Engineer: The target is a bacterial 4-hydroxybenzoyl-CoA thioesterase: MKEVILPYTVPYADTDQMSVVYYANYFVYFERLRNELIRSSGRSYREIEASGLRFPVIEAHCEYFKSALYDDRIEIRGRIAVVEGGRFRVDYRVMRGEEVLVTGHTWHLCISHEGRPRRLPPDILKLAAEQA

The starting minibinder is: GLRIIIRLAAPEPSVEAFDAEGRPLPASARRIDDGKLVEVLIDLPDLGNLTMPEVFDLDSNGKVTKVERIRN

Backbone model:
Amino acid sequence: MKEVILPYTVPYADTDQMSVVYYANYFVYFERLRNELIRSSGRSYREIEASGLRFPVIEAHCEYFKSALYDDRIEIRGRIAVVEGGRFRVDYRVMRGEEVLVTGHTWHLCISHEGRPRRLPPDILKLAAEQA
Amino acid sequence: GLRIIIRLAAPEPSVEAFDAEGRPLPASARRIDDGKLVEVLIDLPDLGNLTMPEVFDLDSNGKVTKVERIRN
Repeated sequence: MKEVILPYTVPYADTDQMSVVYYANYFVYFERLRNELIRSSGRSYREIEASGLRFPVIEAHCEYFKSALYDDRIEIRGRIAVVEGGRFRVDYRVMRGEEVLVTGHTWHLCISHEGRPRRLPPDILKLAAEQA
Repeated sequence: GLRIIIRLAAPEPSVEAFDAEGRPLPASARRIDDGKLVEVLIDLPDLGNLTMPEVFDLDSNGKVTKVERIRN
């Protein structure tokens, strides 16, 4: 299986007064990873939206094992792990070296801008097949 | 470890949080801004001796648009 990898150095802005990343900010990391993941299909998410589609999040899961700290060099890694009809799941892990800090996943539905279900586009299906 | 689960597709949004022992933690979710955002509040386990409740907003793309700390 292949993952998309987003290197990231933790800034002060992500951390609380204890230099620990806020739990909510891992969802920001997932979103950033998702943008790069989709771009690896050949189109940015912005381009997909312009074509009339959206991939809203319908569920988000996060499990925290260890904290990321200010100035840590981390990697946000992710892949499309599951496709089920018009929905898909992205799996994530946040790494510091070989150490797994956080894992998670998000479920997405493919819809039109009017909110109607749509089939996943071929480039997303191809990306998912390469990553599963 | 700590687990957070957020459901956005149901008629009402929901959040569940569990500590490292699998015990549920207080958590709630509600729609705000004419349904455009989901506000999530979680009473998270402390880091050492501190309880750190977090409030944050999610949009339909899963973007966090606000993070706040609630004082104990």

Analyst: All structures and binding effects here are computed estimates, untested by experiment.

Engineer: What do the binder substitutions I6L and L50F do in the first round?

Analyst: They are expected to reduce affinity sharply. Binder Ile6, in the first strand, rests against target Phe27 and forms a backbone hydrogen bond with target Ala60, while binder Leu50 lies in a loop without lasting target contact. The variant cannot be placed reliably, so neither substitution can be singled out.

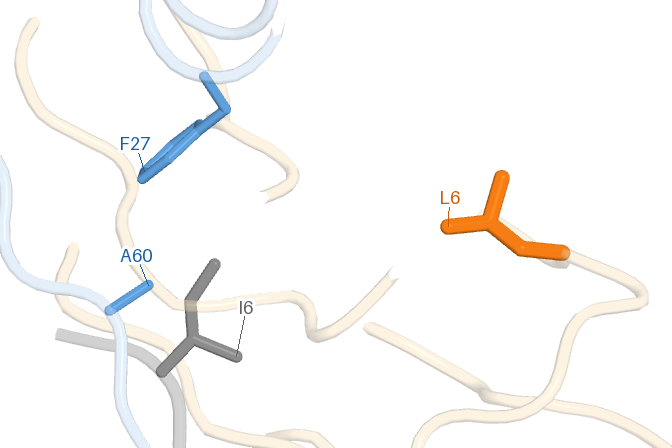
I6L overlaid on the earlier pose near target Phe27 and Ala60, with the old side chain gray, the new one orange and target residues blue. Each close-up shows one of several predicted models, with close polar atoms joined by dashes; the text goes by what most predictions agree on, which may be fewer bonds.

Engineer: What about I4V with I6F, both in that strand?

Analyst: The pair underperforms the starting design in silico. Binder Val4 keeps isoleucine's contacts with target Cys62 and Tyr64, and binder Phe6 still meets target Phe27 while adding packing against target Ala60. These contacts don't explain the decline.

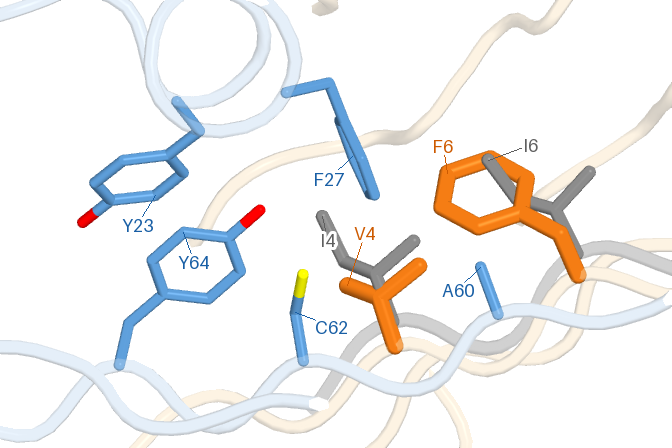
I4V and I6F beside target Phe27, Ala60, Cys62 and Tyr64.

Engineer: And E54R with K63R?

Analyst: Predicted affinity is about unchanged. Binder Glu54, in the fifth strand, lies against target Tyr22 and Tyr23 and hydrogen-bonds to the target backbone at Tyr23 and Ala24. Arginine trades all that for a salt bridge to target Asp16, which binder Arg69 loses. Binder Arg63 adds a salt bridge to target Glu31, so gains and losses may cancel.

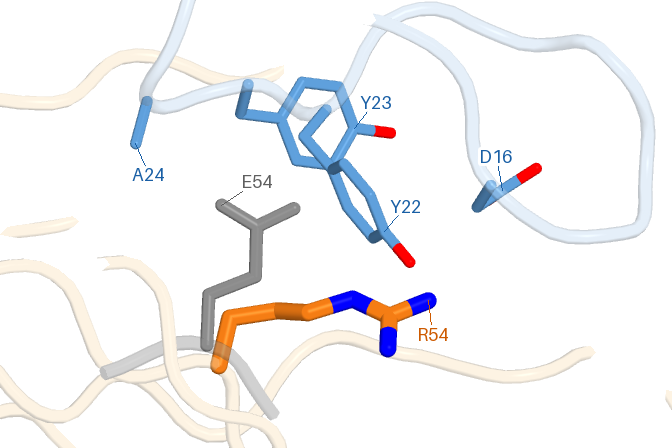
E54R near target Asp16, Tyr22, Tyr23 and Ala24.

Engineer: How does I4V fare with I6R?

Analyst: That combination is predicted to destabilize the complex severely, and no dependable binding arrangement emerges. Putting a charge where binder Ile6 meets the nonpolar ring of target Phe27 is a plausible cause, though it isn't tested alone.

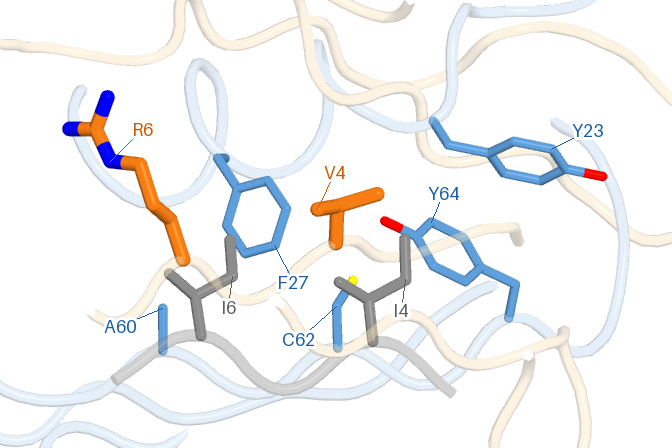
I4V and I6R overlaid on the earlier pose near target Phe27, Ala60 and Tyr64.

Engineer: What happens with R7E and A9P?

Analyst: The variant underperforms by a wide margin in silico, and its placement is uncertain. Binder Arg7 forms a salt bridge with target Glu59, which glutamate would probably repel. Binder Ala9 shares a backbone hydrogen bond with target Ile58, and proline lacks an amide hydrogen and restricts the backbone. Either change could disrupt the pairing.

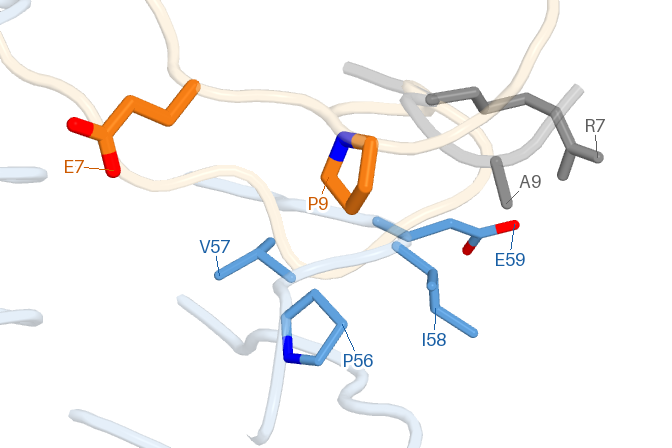
R7E and A9P overlaid on the earlier pose near target Ile58 and Glu59.

Engineer: What does L47I do alone?

Analyst: It is expected to leave affinity much the same. Binder Leu47 sits in a loop with no persistent target contact, and isoleucine only grazes target Met18, which fits a neutral swap.

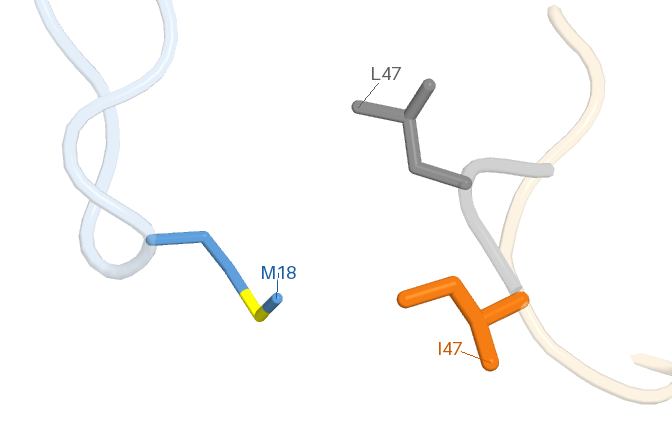
L47I near target Met18, with the old binder overlaid on the new pose.

Engineer: How about I4D with N61W?

Analyst: A large loss of affinity is expected. Binder Ile4 lies against target Tyr64, while binder Asn61, in a loop, hydrogen-bonds to target Arg34 and Tyr45. The variant has no trustworthy pose. A charge in the nonpolar strand contact or a bulky ring in the loop could be responsible.

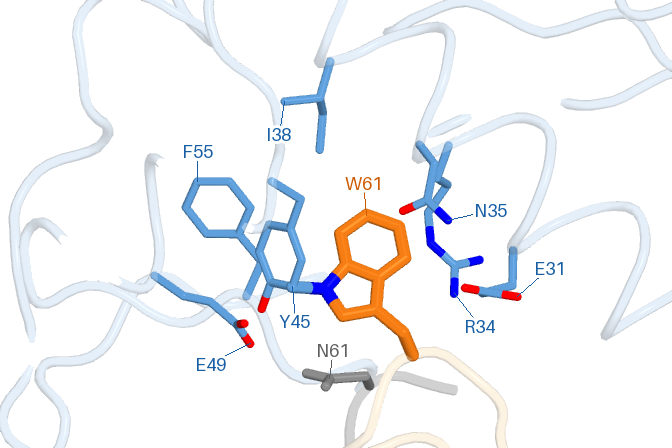
N61W near target Arg34, Tyr45 and Glu49.

Engineer: And I4F with A9L?

Analyst: They perform on a par with the starting design in silico. Binder Phe4 keeps target Tyr64 and also reaches Tyr23, while binder Leu9 meets target Ile58 as alanine does. Their backbone bonds survive, so both sites seem to accept larger nonpolar groups. Elsewhere, binder Val64 gains contact with target Ala24, but binder Asn61 loses its bond to target Tyr45.

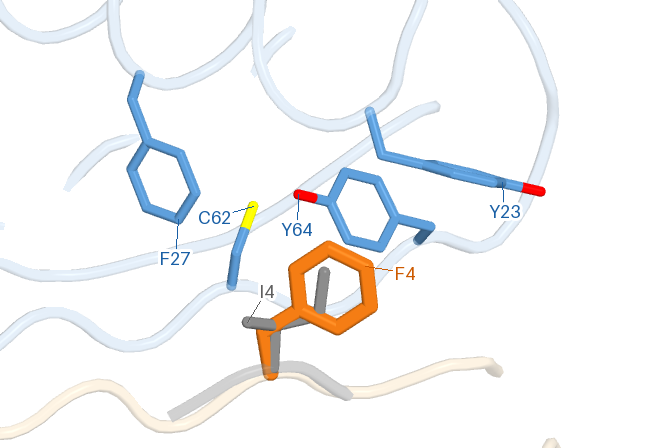
I4F among target Tyr23, Phe27, Cys62 and Tyr64.

Engineer: What comes of I6W with L8Y?

Analyst: These are predicted to destabilize the complex greatly. The backbone bonds persist, but binder Trp6 loses the packing against target Phe27, and binder Tyr8, just past the strand, keeps target Ile58 while losing Val57. The large rings may fit poorly beside the paired backbones.

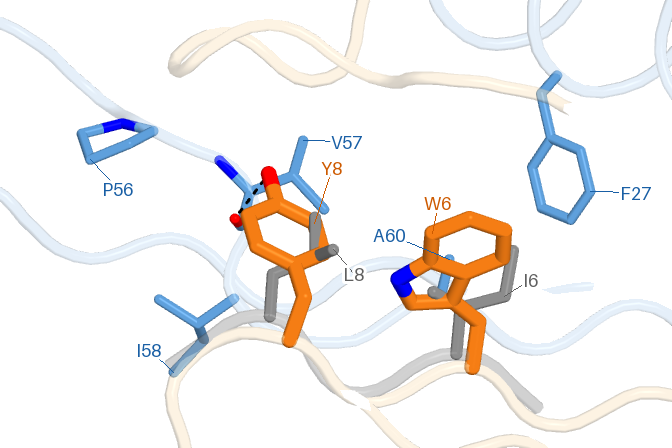
I6W and L8Y beside target Phe27, Val57, Ile58 and Ala60.

Engineer: What about the loop substitutions G62A and R69I?

Analyst: They are expected to reduce affinity, so the starting sequence remains the best design so far. Binder Ala62 settles against target Val57, which glycine only brushes. Binder Ile69, however, gives up arginine's salt bridge to target Asp16 and contact with Tyr22. Binder Glu54 also loses its bonds to the target backbone, and these losses may outweigh the new packing.

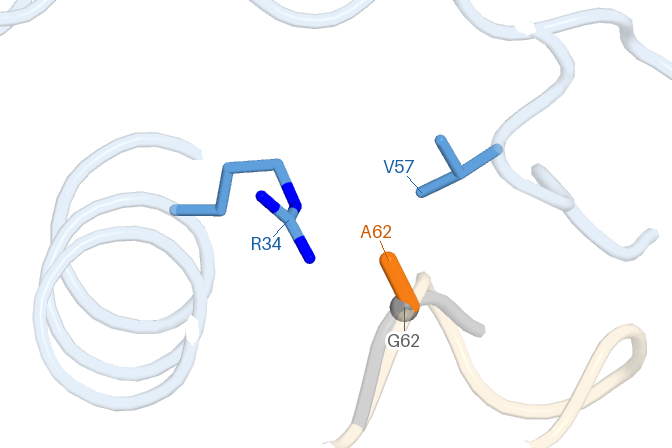
G62A beside target Arg34 and Val57.

Engineer: How do A9G and V67I fare?

Analyst: This pair outperforms the starting design in silico, and both carry forward. Binder Gly9 keeps the backbone bond to target Ile58 without alanine's packing. In the sixth strand, binder Ile67 retains valine's contacts with target Tyr22 and Ala24 and extends to Asn25. That extra reach may help, but the effects aren't separated.

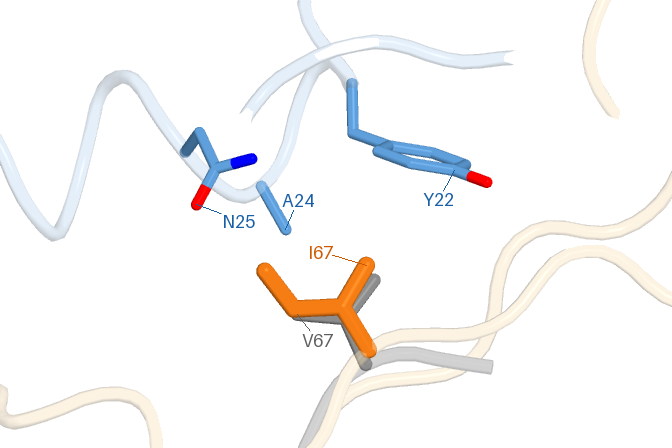
V67I beside target Tyr22, Ala24 and Asn25.

Engineer: What does R69H do on that background?

Analyst: The complex is predicted to be about as stable, and arginine stays. Binder His69 still touches target Tyr22 but lacks the salt bridge to Asp16, and binder Ile67 slips away from target Tyr22 and Asn25. That salt bridge therefore looks dispensable.

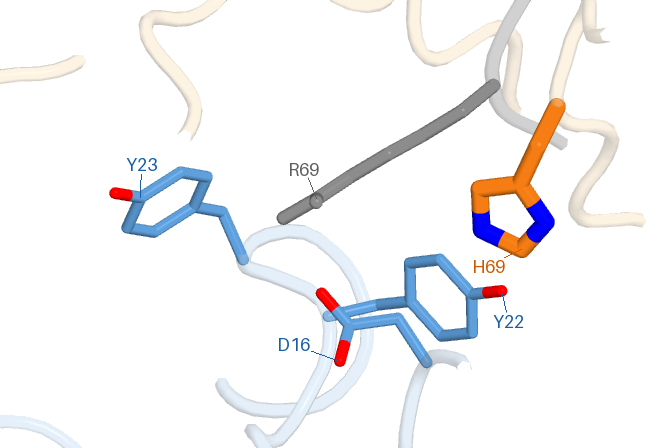
R69H near target Asp16, Tyr22 and Tyr23.

Engineer: And G62Y?

Analyst: In silico, it underperforms the best design so far. Binder Tyr62 engages target Arg34 and Val57 more fully than glycine does. However, binder Leu8 loses target Val57, and binder Glu54 loses its bonds to the target backbone. Those bonds also vanish in the round with G62A, suggesting that a side chain here shifts the binder.

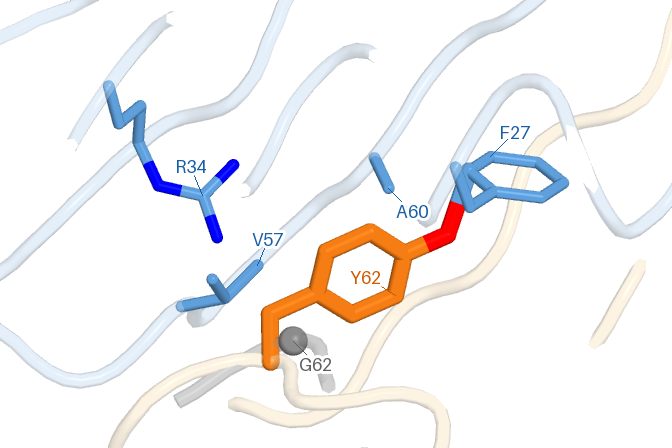
G62Y among target Phe27, Arg34, Val57 and Ala60.

Engineer: What happens with L47F and N61E?

Analyst: Together they are predicted to stabilize the complex, and both are kept. Binder Glu61 loses asparagine's bond to target Arg34 but retains the one to Tyr45. It adds a salt bridge to target Arg54, packing against that residue and Pro56, and a backbone bond to target Val57. These plausibly outweigh the like charge of nearby target Glu49. Binder Phe47 makes no lasting target contact, though it could contribute indirectly.

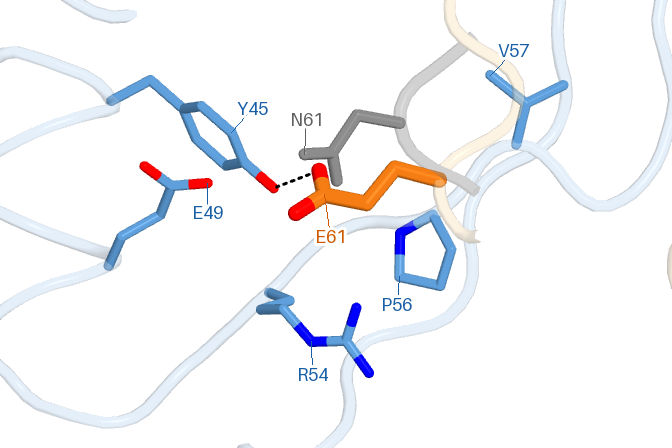
N61E among target Tyr45, Glu49, Arg54, Pro56 and Val57.

Engineer: How about I4M with L8V?

Analyst: Expected affinity falls steeply. Binder Met4 keeps isoleucine's contacts and adds target Phe27. Binder Val8 holds its backbone bond to target Ile58 but loses leucine's packing there. Valine may be too short, although methionine could share the blame.

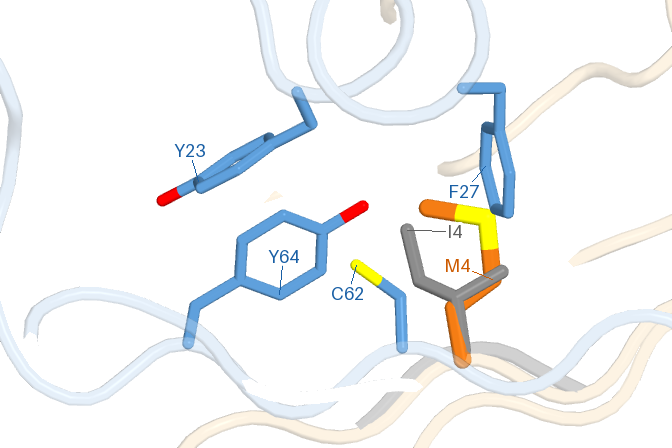
I4M among target Tyr23, Phe27, Cys62 and Tyr64.

Engineer: What does E39H do?

Analyst: It is expected to enhance affinity and joins the best design so far. Binder position 39, in the fourth strand, has no sustained target contact with either side chain. Elsewhere, binder Arg71 gains contact with target Asp16. Removing a negative charge may act indirectly, but the contacts don't establish how.

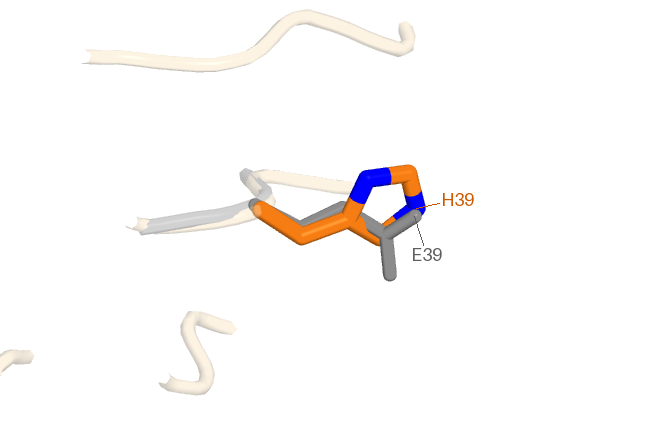
E39H, with no target residue close enough to draw.

Engineer: And I6T?

Analyst: It underperforms heavily in silico. Binder Thr6 keeps the backbone pairing with target Ala60 and adds a hydrogen bond to that residue's backbone, but packing against target Phe27 disappears and the binder sits differently. As a lone substitution, it suggests that a polar bond cannot replace isoleucine's nonpolar fit.

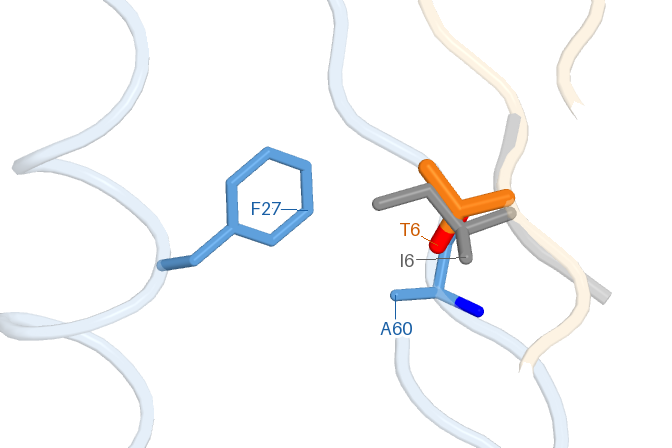
I6T beside target Phe27 and Ala60.

Engineer: What about L44M with K63Q?

Analyst: The pair is predicted to destabilize the complex and is dropped. Both loop positions keep their partners, binder Met44 against target Tyr23 and binder Gln63 against target Glu31. Losing lysine's positive charge near that glutamate might matter, but the contacts show no clear cause.

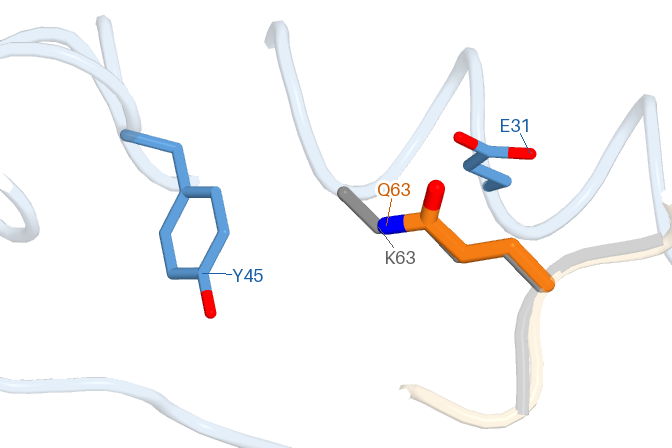
K63Q near target Glu31 and Tyr45.

Engineer: Which design is best overall?

Analyst: The one carrying A9G, E39H, L47F, N61E and V67I far outperforms the start in silico, with a confidently predicted interface: GLRIIIRLGAPEPSVEAFDAEGRPLPASARRIDDGKLVHVLIDLPDFGNLTMPEVFDLDSEGKVTKIERIRN

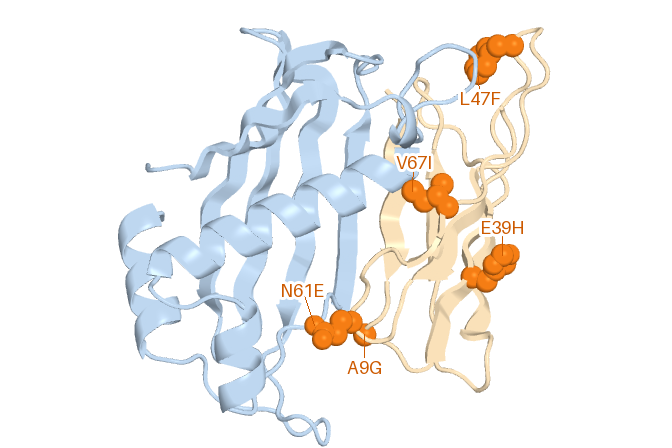
The final complex, with the target pale blue, the binder pale orange and side chains that differ from the start as orange spheres.

Engineer: What does this target want from a binder?

Analyst: The predictions favor a binder segment, residues 2 to 9, that pairs its backbone with target Ile58, Ala60, Cys62 and Tyr64. Along it, they favor a nonpolar side chain at position 4, Ile6 against target Phe27, Arg7 opposite target Glu59, and Leu8 against target Ile58. Every variant replacing binder Ile6 or Leu8 fares worse, though most carry another change too.

Around that segment, they favor binder Glu61 beside target Tyr45 and Arg54, and a positive side chain at binder position 63 near target Glu31. Binder Glu54 supplies hydrogen bonds and Ile67 nonpolar packing along the target stretch from Tyr22 to Asn25. Away from the interface, histidine is preferred to glutamate at binder position 39.

On the binder, the predictions argue against polar or bulky replacements at position 6 and against adding a side chain at Gly62. More tentatively, because the evidence comes from paired substitutions, they disfavor acidic residues at positions 4 and 7 and proline at position 9.